Researcher: What surface does this nanobody cover on its target, the Arabidopsis thaliana DNA repair enzyme OGG1?

Target: MKRPRPTSQPSISSTVKPPLSPPVTPILKQKLHRTGTPKWFPLKLTHTELTLPLTFPTGQTFRWKKTGAIQYSGTIGPHLVSLRQRPGDDAVSYCVHCSTSPKSAELALLDFLNAEISLAELWSDFSKKDPRFGELARHLRGARVLRQDPLECLIQFLCSSNNNIARITKMVDFVSSLGLHLGDIDGFEFHQFPSLDRLSRVSEEEFRKAGFGYRAKYITGTVNALQAKPGGGNEWLLSLRKVELQEAVAALCTLPGVGPKVAACIALFSLDQHSAIPVDTHVWQIATNYLLPDLAGAKLTPKLHGRVAEAFVSKYGEYAGWAQTLLFIAELPAQKTLLQSFSQPINKLDESAEVNETSCDTLKP

Starting nanobody: QVQLVESGGGLVQPGGSLRLSCAASGFTFSSYEMTWVRQAPGKGPEWIATIGTAGDTMYDDSVKGRFTISRDNAKNTLYLQMTSLKPEDTALYYCARETYSDYGDYTGFDYRGPGTQVTVSS

Modeller: It covers a patch of helices and loops rich in arginine, lysine and asparagine. Binder E33 and E98 form salt bridges with target R167 and R215, and binder D61 with target K170. Numbering is sequential along each chain, not an antibody scheme. Every structure and effect here is computed from a modelled complex, not measured.

Researcher: What do D56→W and M58→E in CDR2 do?

Modeller: They are predicted to diminish binding, so the start remains the working design. Binder D56 rests against target R208, and M58 against target R167, K170, M171 and G211. The mutant cannot be placed reliably, so there are no new contacts to explain the loss.

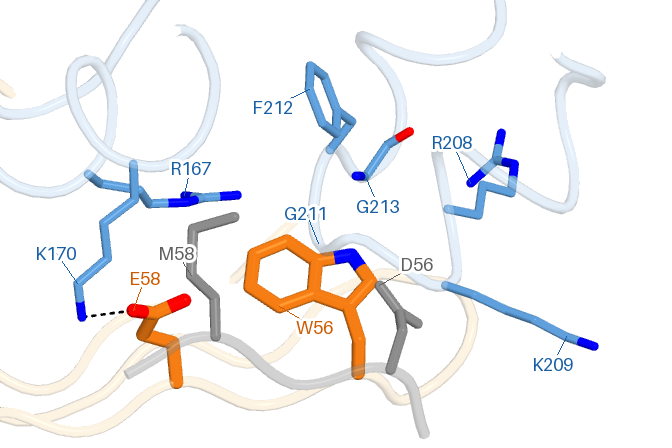
D56→W and M58→E, with old side chains gray, new ones orange, and target residues including R167, K170 and R208 blue. Here and below, any dashes link polar atoms that lie close in one sampled model; the description keeps to bonds found in a majority of the models.

Researcher: And E33→L in CDR1, with T50→Q and M58→Q in CDR2?

Modeller: Predicted binding diminishes, and the mutant is dropped. Its placement is also uncertain. Leucine cannot keep E33's salt bridges, a plausible cost, but the other two mutations also replace residues lying against target R167.

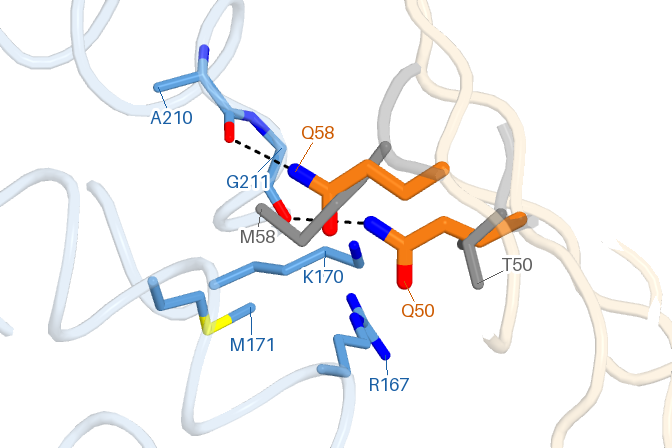
M58→Q and T50→Q beside target R167, K170 and M171.

Researcher: What about T99→G, T107→E and G108→P in CDR3?

Modeller: These are predicted to boost binding, and the mutant becomes the working design. Where glycine only grazed target N162, proline sits against target N163 and N164, perhaps also stiffening the loop. Binder G99 loses a backbone hydrogen bond to target N162, and E107 just reaches target T281. The nanobody shifts and its E98 loses both salt bridges, so no single cause stands out.

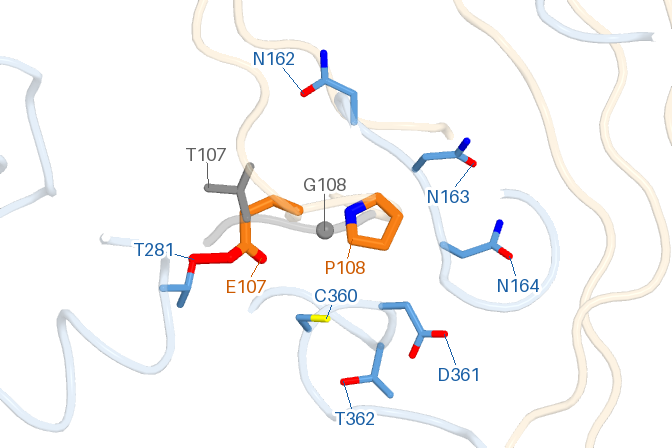
T107→E and G108→P near target N163, N164 and T281, with the old binder overlaid on the new pose.

Researcher: How does Y59→N in CDR2 fare with Y100→V, G104→W and P108→K in CDR3?

Modeller: The mutant is predicted to diminish binding slightly and is not kept. Valine trades tyrosine's packing on target M1, R3 and Y214 for a backbone hydrogen bond to target N162. In a shifted pose, binder W104 and K108 bond to target K261 and H282 respectively, while N59 stays marginal. W104 meets target P302 as binder Y103 leaves it, so the gains may not repay the losses.

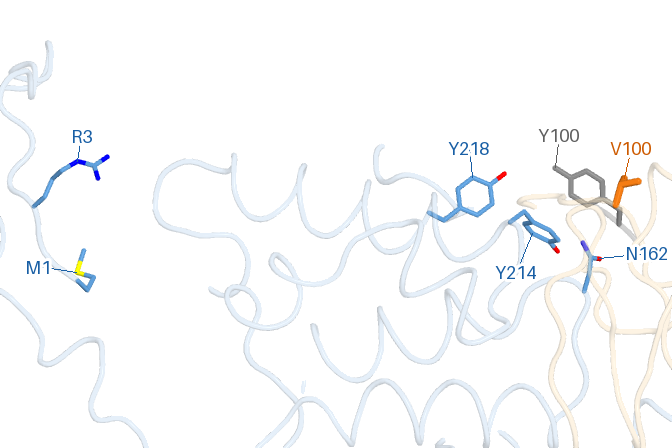
Y100→V with target M1, R3, N162 and Y214.

Researcher: What of T50→G, Y100→M, Y103→I and E107→L?

Modeller: Diminished binding is predicted, so the working design stands. Glycine gives up threonine's contact with target R167, methionine loses the packing on target Y214, and isoleucine only skims target P302. Binder L107 gains a backbone bond to target N163 as the pose moves. Losing two aromatic rings may matter, though neither loss is isolated.

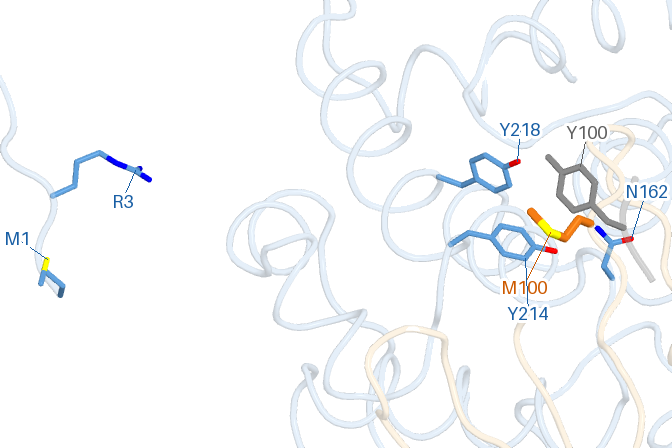
Y100→M with target M1, R3, N162 and Y214.

Researcher: And Y103→F with P108→G?

Modeller: Predicted binding is essentially unchanged, and neither is adopted. Phenylalanine keeps the contact with target P302, suggesting the hydroxyl is dispensable. Glycine loses proline's packing, but binder E98 gains a hydrogen bond to target N164, which may compensate.

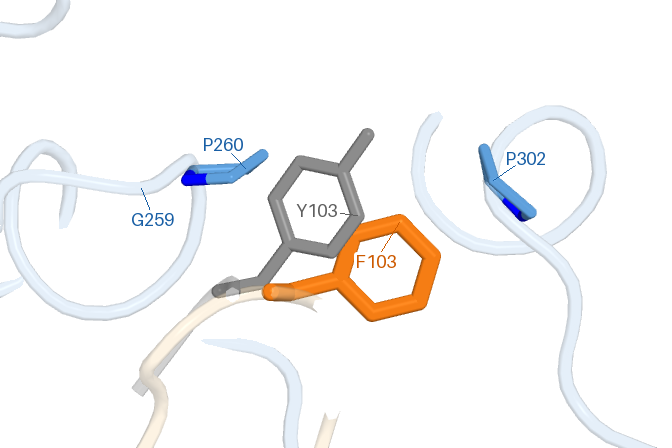
Y103→F beside target G259, P260 and P302.

Researcher: What happens with E98→Q, Y100→H, Y103→F and G104→D, all in CDR3?

Modeller: Together they are predicted to boost binding greatly, giving a new working design. Where E98 only grazed target N162, glutamine hydrogen-bonds to its backbone and to target N163; an amide can donate bonds that a carboxylate cannot. With the pose shifted, binder F103 spreads from target P302 onto D280, L300 and T301, while H100 retains target Y214. Binder D104 settles against target S161 and V262 and makes a backbone bond to K261. The four mutations share the credit.

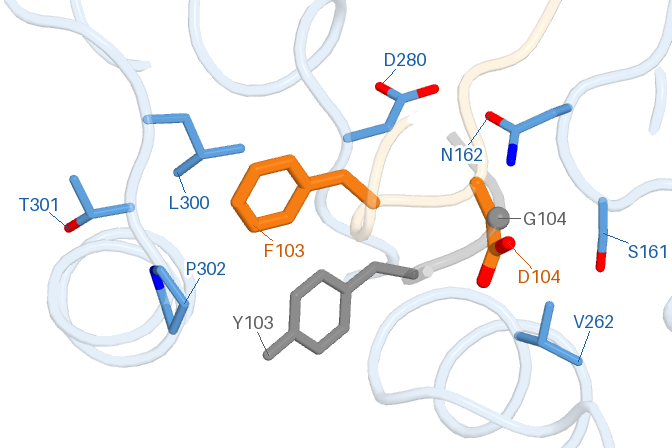
Y103→F and G104→D near target S161, V262, D280 and P302, with the old binder overlaid on the new pose.

Researcher: What about K64→E in the framework, with H100→Q?

Modeller: Binding is expected to stay about level, so the working design holds. Binder E64 makes a new salt bridge with target K170, but Q100 leaves target Y214 and Q98 loses its bond to target N163. These may cancel out.

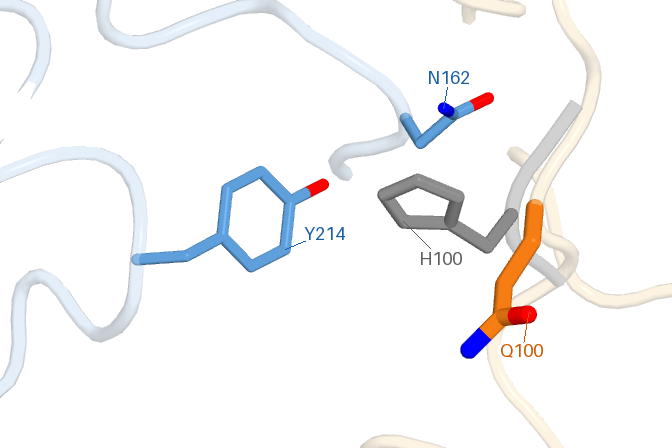
H100→Q with target N162 and Y214.

Researcher: And H100→Q with D102→E and D104→G?

Modeller: Again no real change is predicted, and nothing carries forward. Packing on target Y214, S161 and V262 is lost at positions 100 and 104, though glycine keeps the backbone bond to target K261, and E102 brushes target P302. Those lost contacts seem dispensable here.

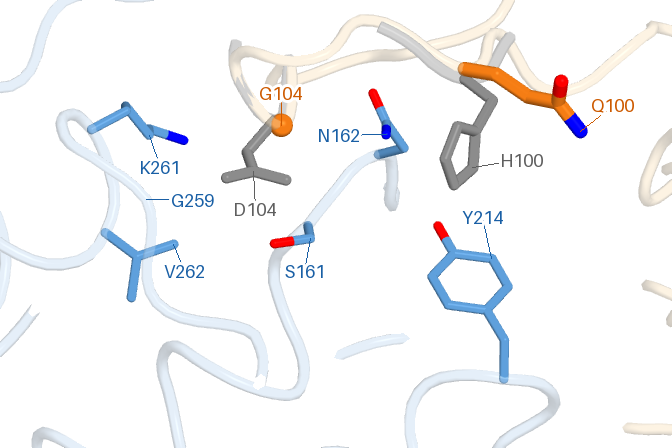
D104→G and H100→Q near target S161, Y214, K261 and V262.

Researcher: Suppose G99→A accompanies D102→E and D104→G instead?

Modeller: That is predicted to diminish binding slightly, and it is set aside. Binder E102 now leans on target P302, while G104 again sheds aspartate's packing. Alanine, like glycine, hardly reaches target N162, so the contacts leave the dip unexplained.

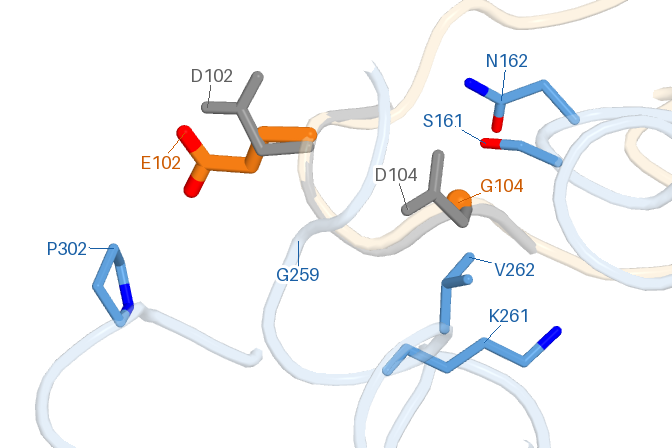
D104→G and D102→E near target S161, K261 and P302.

Researcher: How about F103→N and D110→H in CDR3?

Modeller: Predicted binding diminishes sharply, and the mutant is discarded. Small, polar asparagine abandons the ring's seat on target D280, L300, T301 and P302. The nanobody shifts, losing hydrogen bonds to target N162 and N163. Position 110 has no stable contact either way, so the lost ring is the likelier cause, although D110→H could alter the loop's shape.

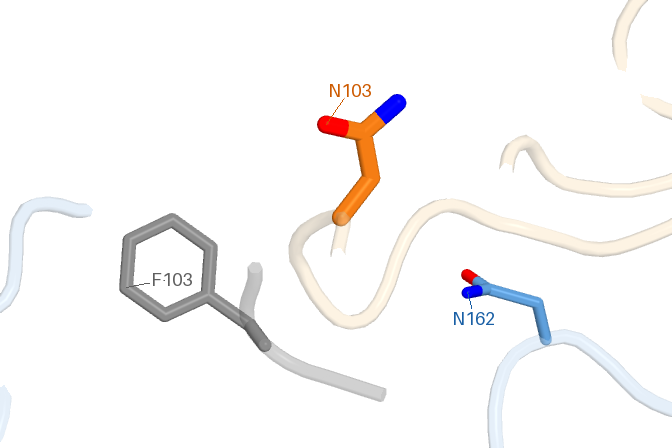
F103→N near target N162, with the old binder overlaid on the new pose.

Researcher: What do G52→T in CDR2, K64→E and D104→G give?

Modeller: A slight boost to binding is predicted, and this becomes the working design. Threonine reaches target G211 and G213, whose lack of side chains probably leaves it room. Binder E64 pairs with target K170, while G104 loosens its hold as the pose shifts. Those two mutations brought no gain in earlier combinations, which hints at T52 without isolating it.

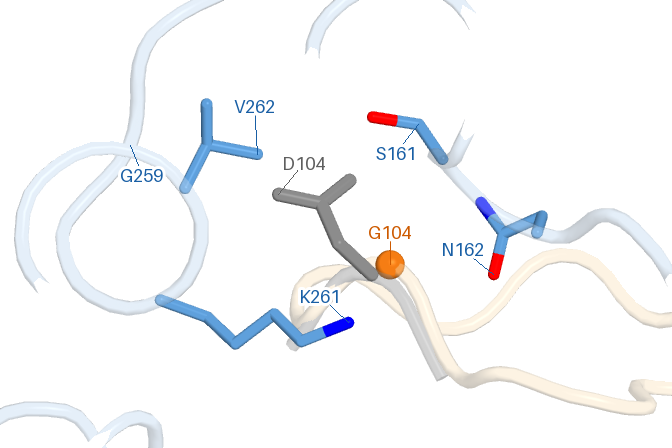
D104→G beside target S161, N162, K261 and V262.

Researcher: And T50→I alone?

Modeller: It is predicted to diminish binding, so threonine stays. Both residues lie against target R167, but binder P108 loses touch with target N164. A larger, wholly nonpolar side chain may fit poorly beside that charged arginine.

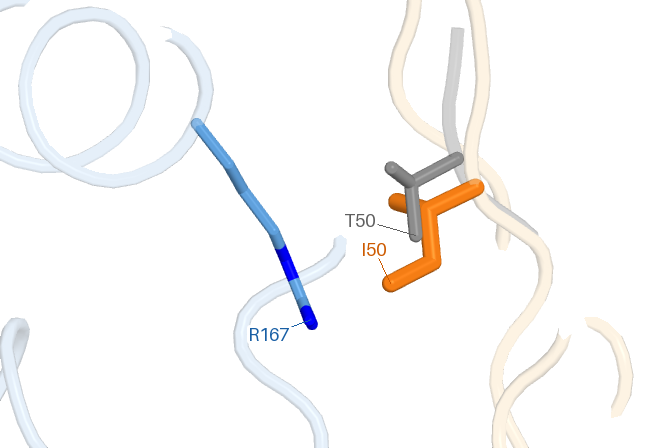
T50→I beside target R167.

Researcher: What about T52→G, E64→K and G104→S?

Modeller: Binding is predicted to diminish, leaving the working design in place. Serine gains packing on target S161 and a backbone bond to K261. However, the reversions remove the contacts with target G211 and G213 and a salt bridge to K170, which plausibly outweighs that.

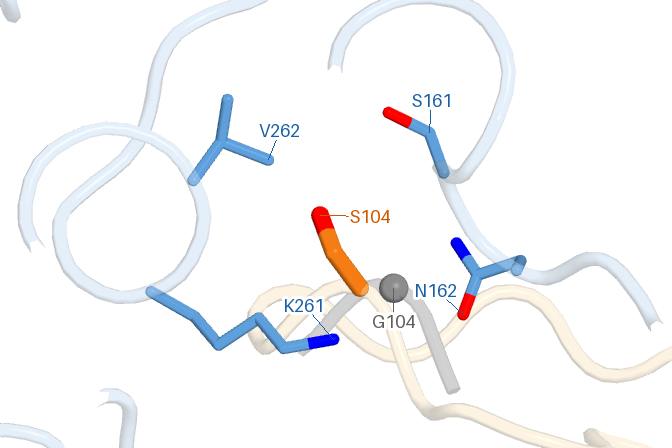
G104→S beside target S161, N162, K261 and V262.

Researcher: Which design comes out best overall?

Modeller: The one carrying G52→T, K64→E, E98→Q, T99→G, Y100→H, Y103→F, T107→E and G108→P. Together these are predicted to boost binding greatly over the start, with a confidently modelled interface.

Final nanobody: QVQLVESGGGLVQPGGSLRLSCAASGFTFSSYEMTWVRQAPGKGPEWIATITTAGDTMYDDSVEGRFTISRDNAKNTLYLQMTSLKPEDTALYYCARQGHSDFGDYEPFDYRGPGTQVTVSS

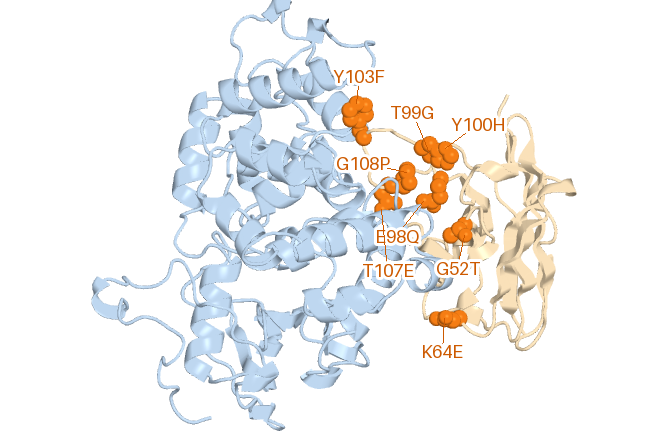
The whole final complex, with the target pale blue, the binder pale orange, and side chains that differ from the start as orange spheres.

Researcher: So what does this target want from a binder?

Modeller: The predictions favor acidic residues facing its basic patch: binder E33 at target R167 and R215, D56 at K209, and D61 and E64 at K170. Binder W47 and M58 supply bulky nonpolar packing around target K170, with small threonines at 50 and 52.

Along the target's N162 to N164 loop, they favor an amide at binder 98, backbone hydrogen bonds from S101 and D105, and packing from P108 and F109. They also favor an aromatic ring at binder 103, although its contact with target P302 is not established in the final pose.

They argue against isoleucine at 50 and, from combined mutations only, against removing that ring, replacing E33 with leucine, or making position 58 polar.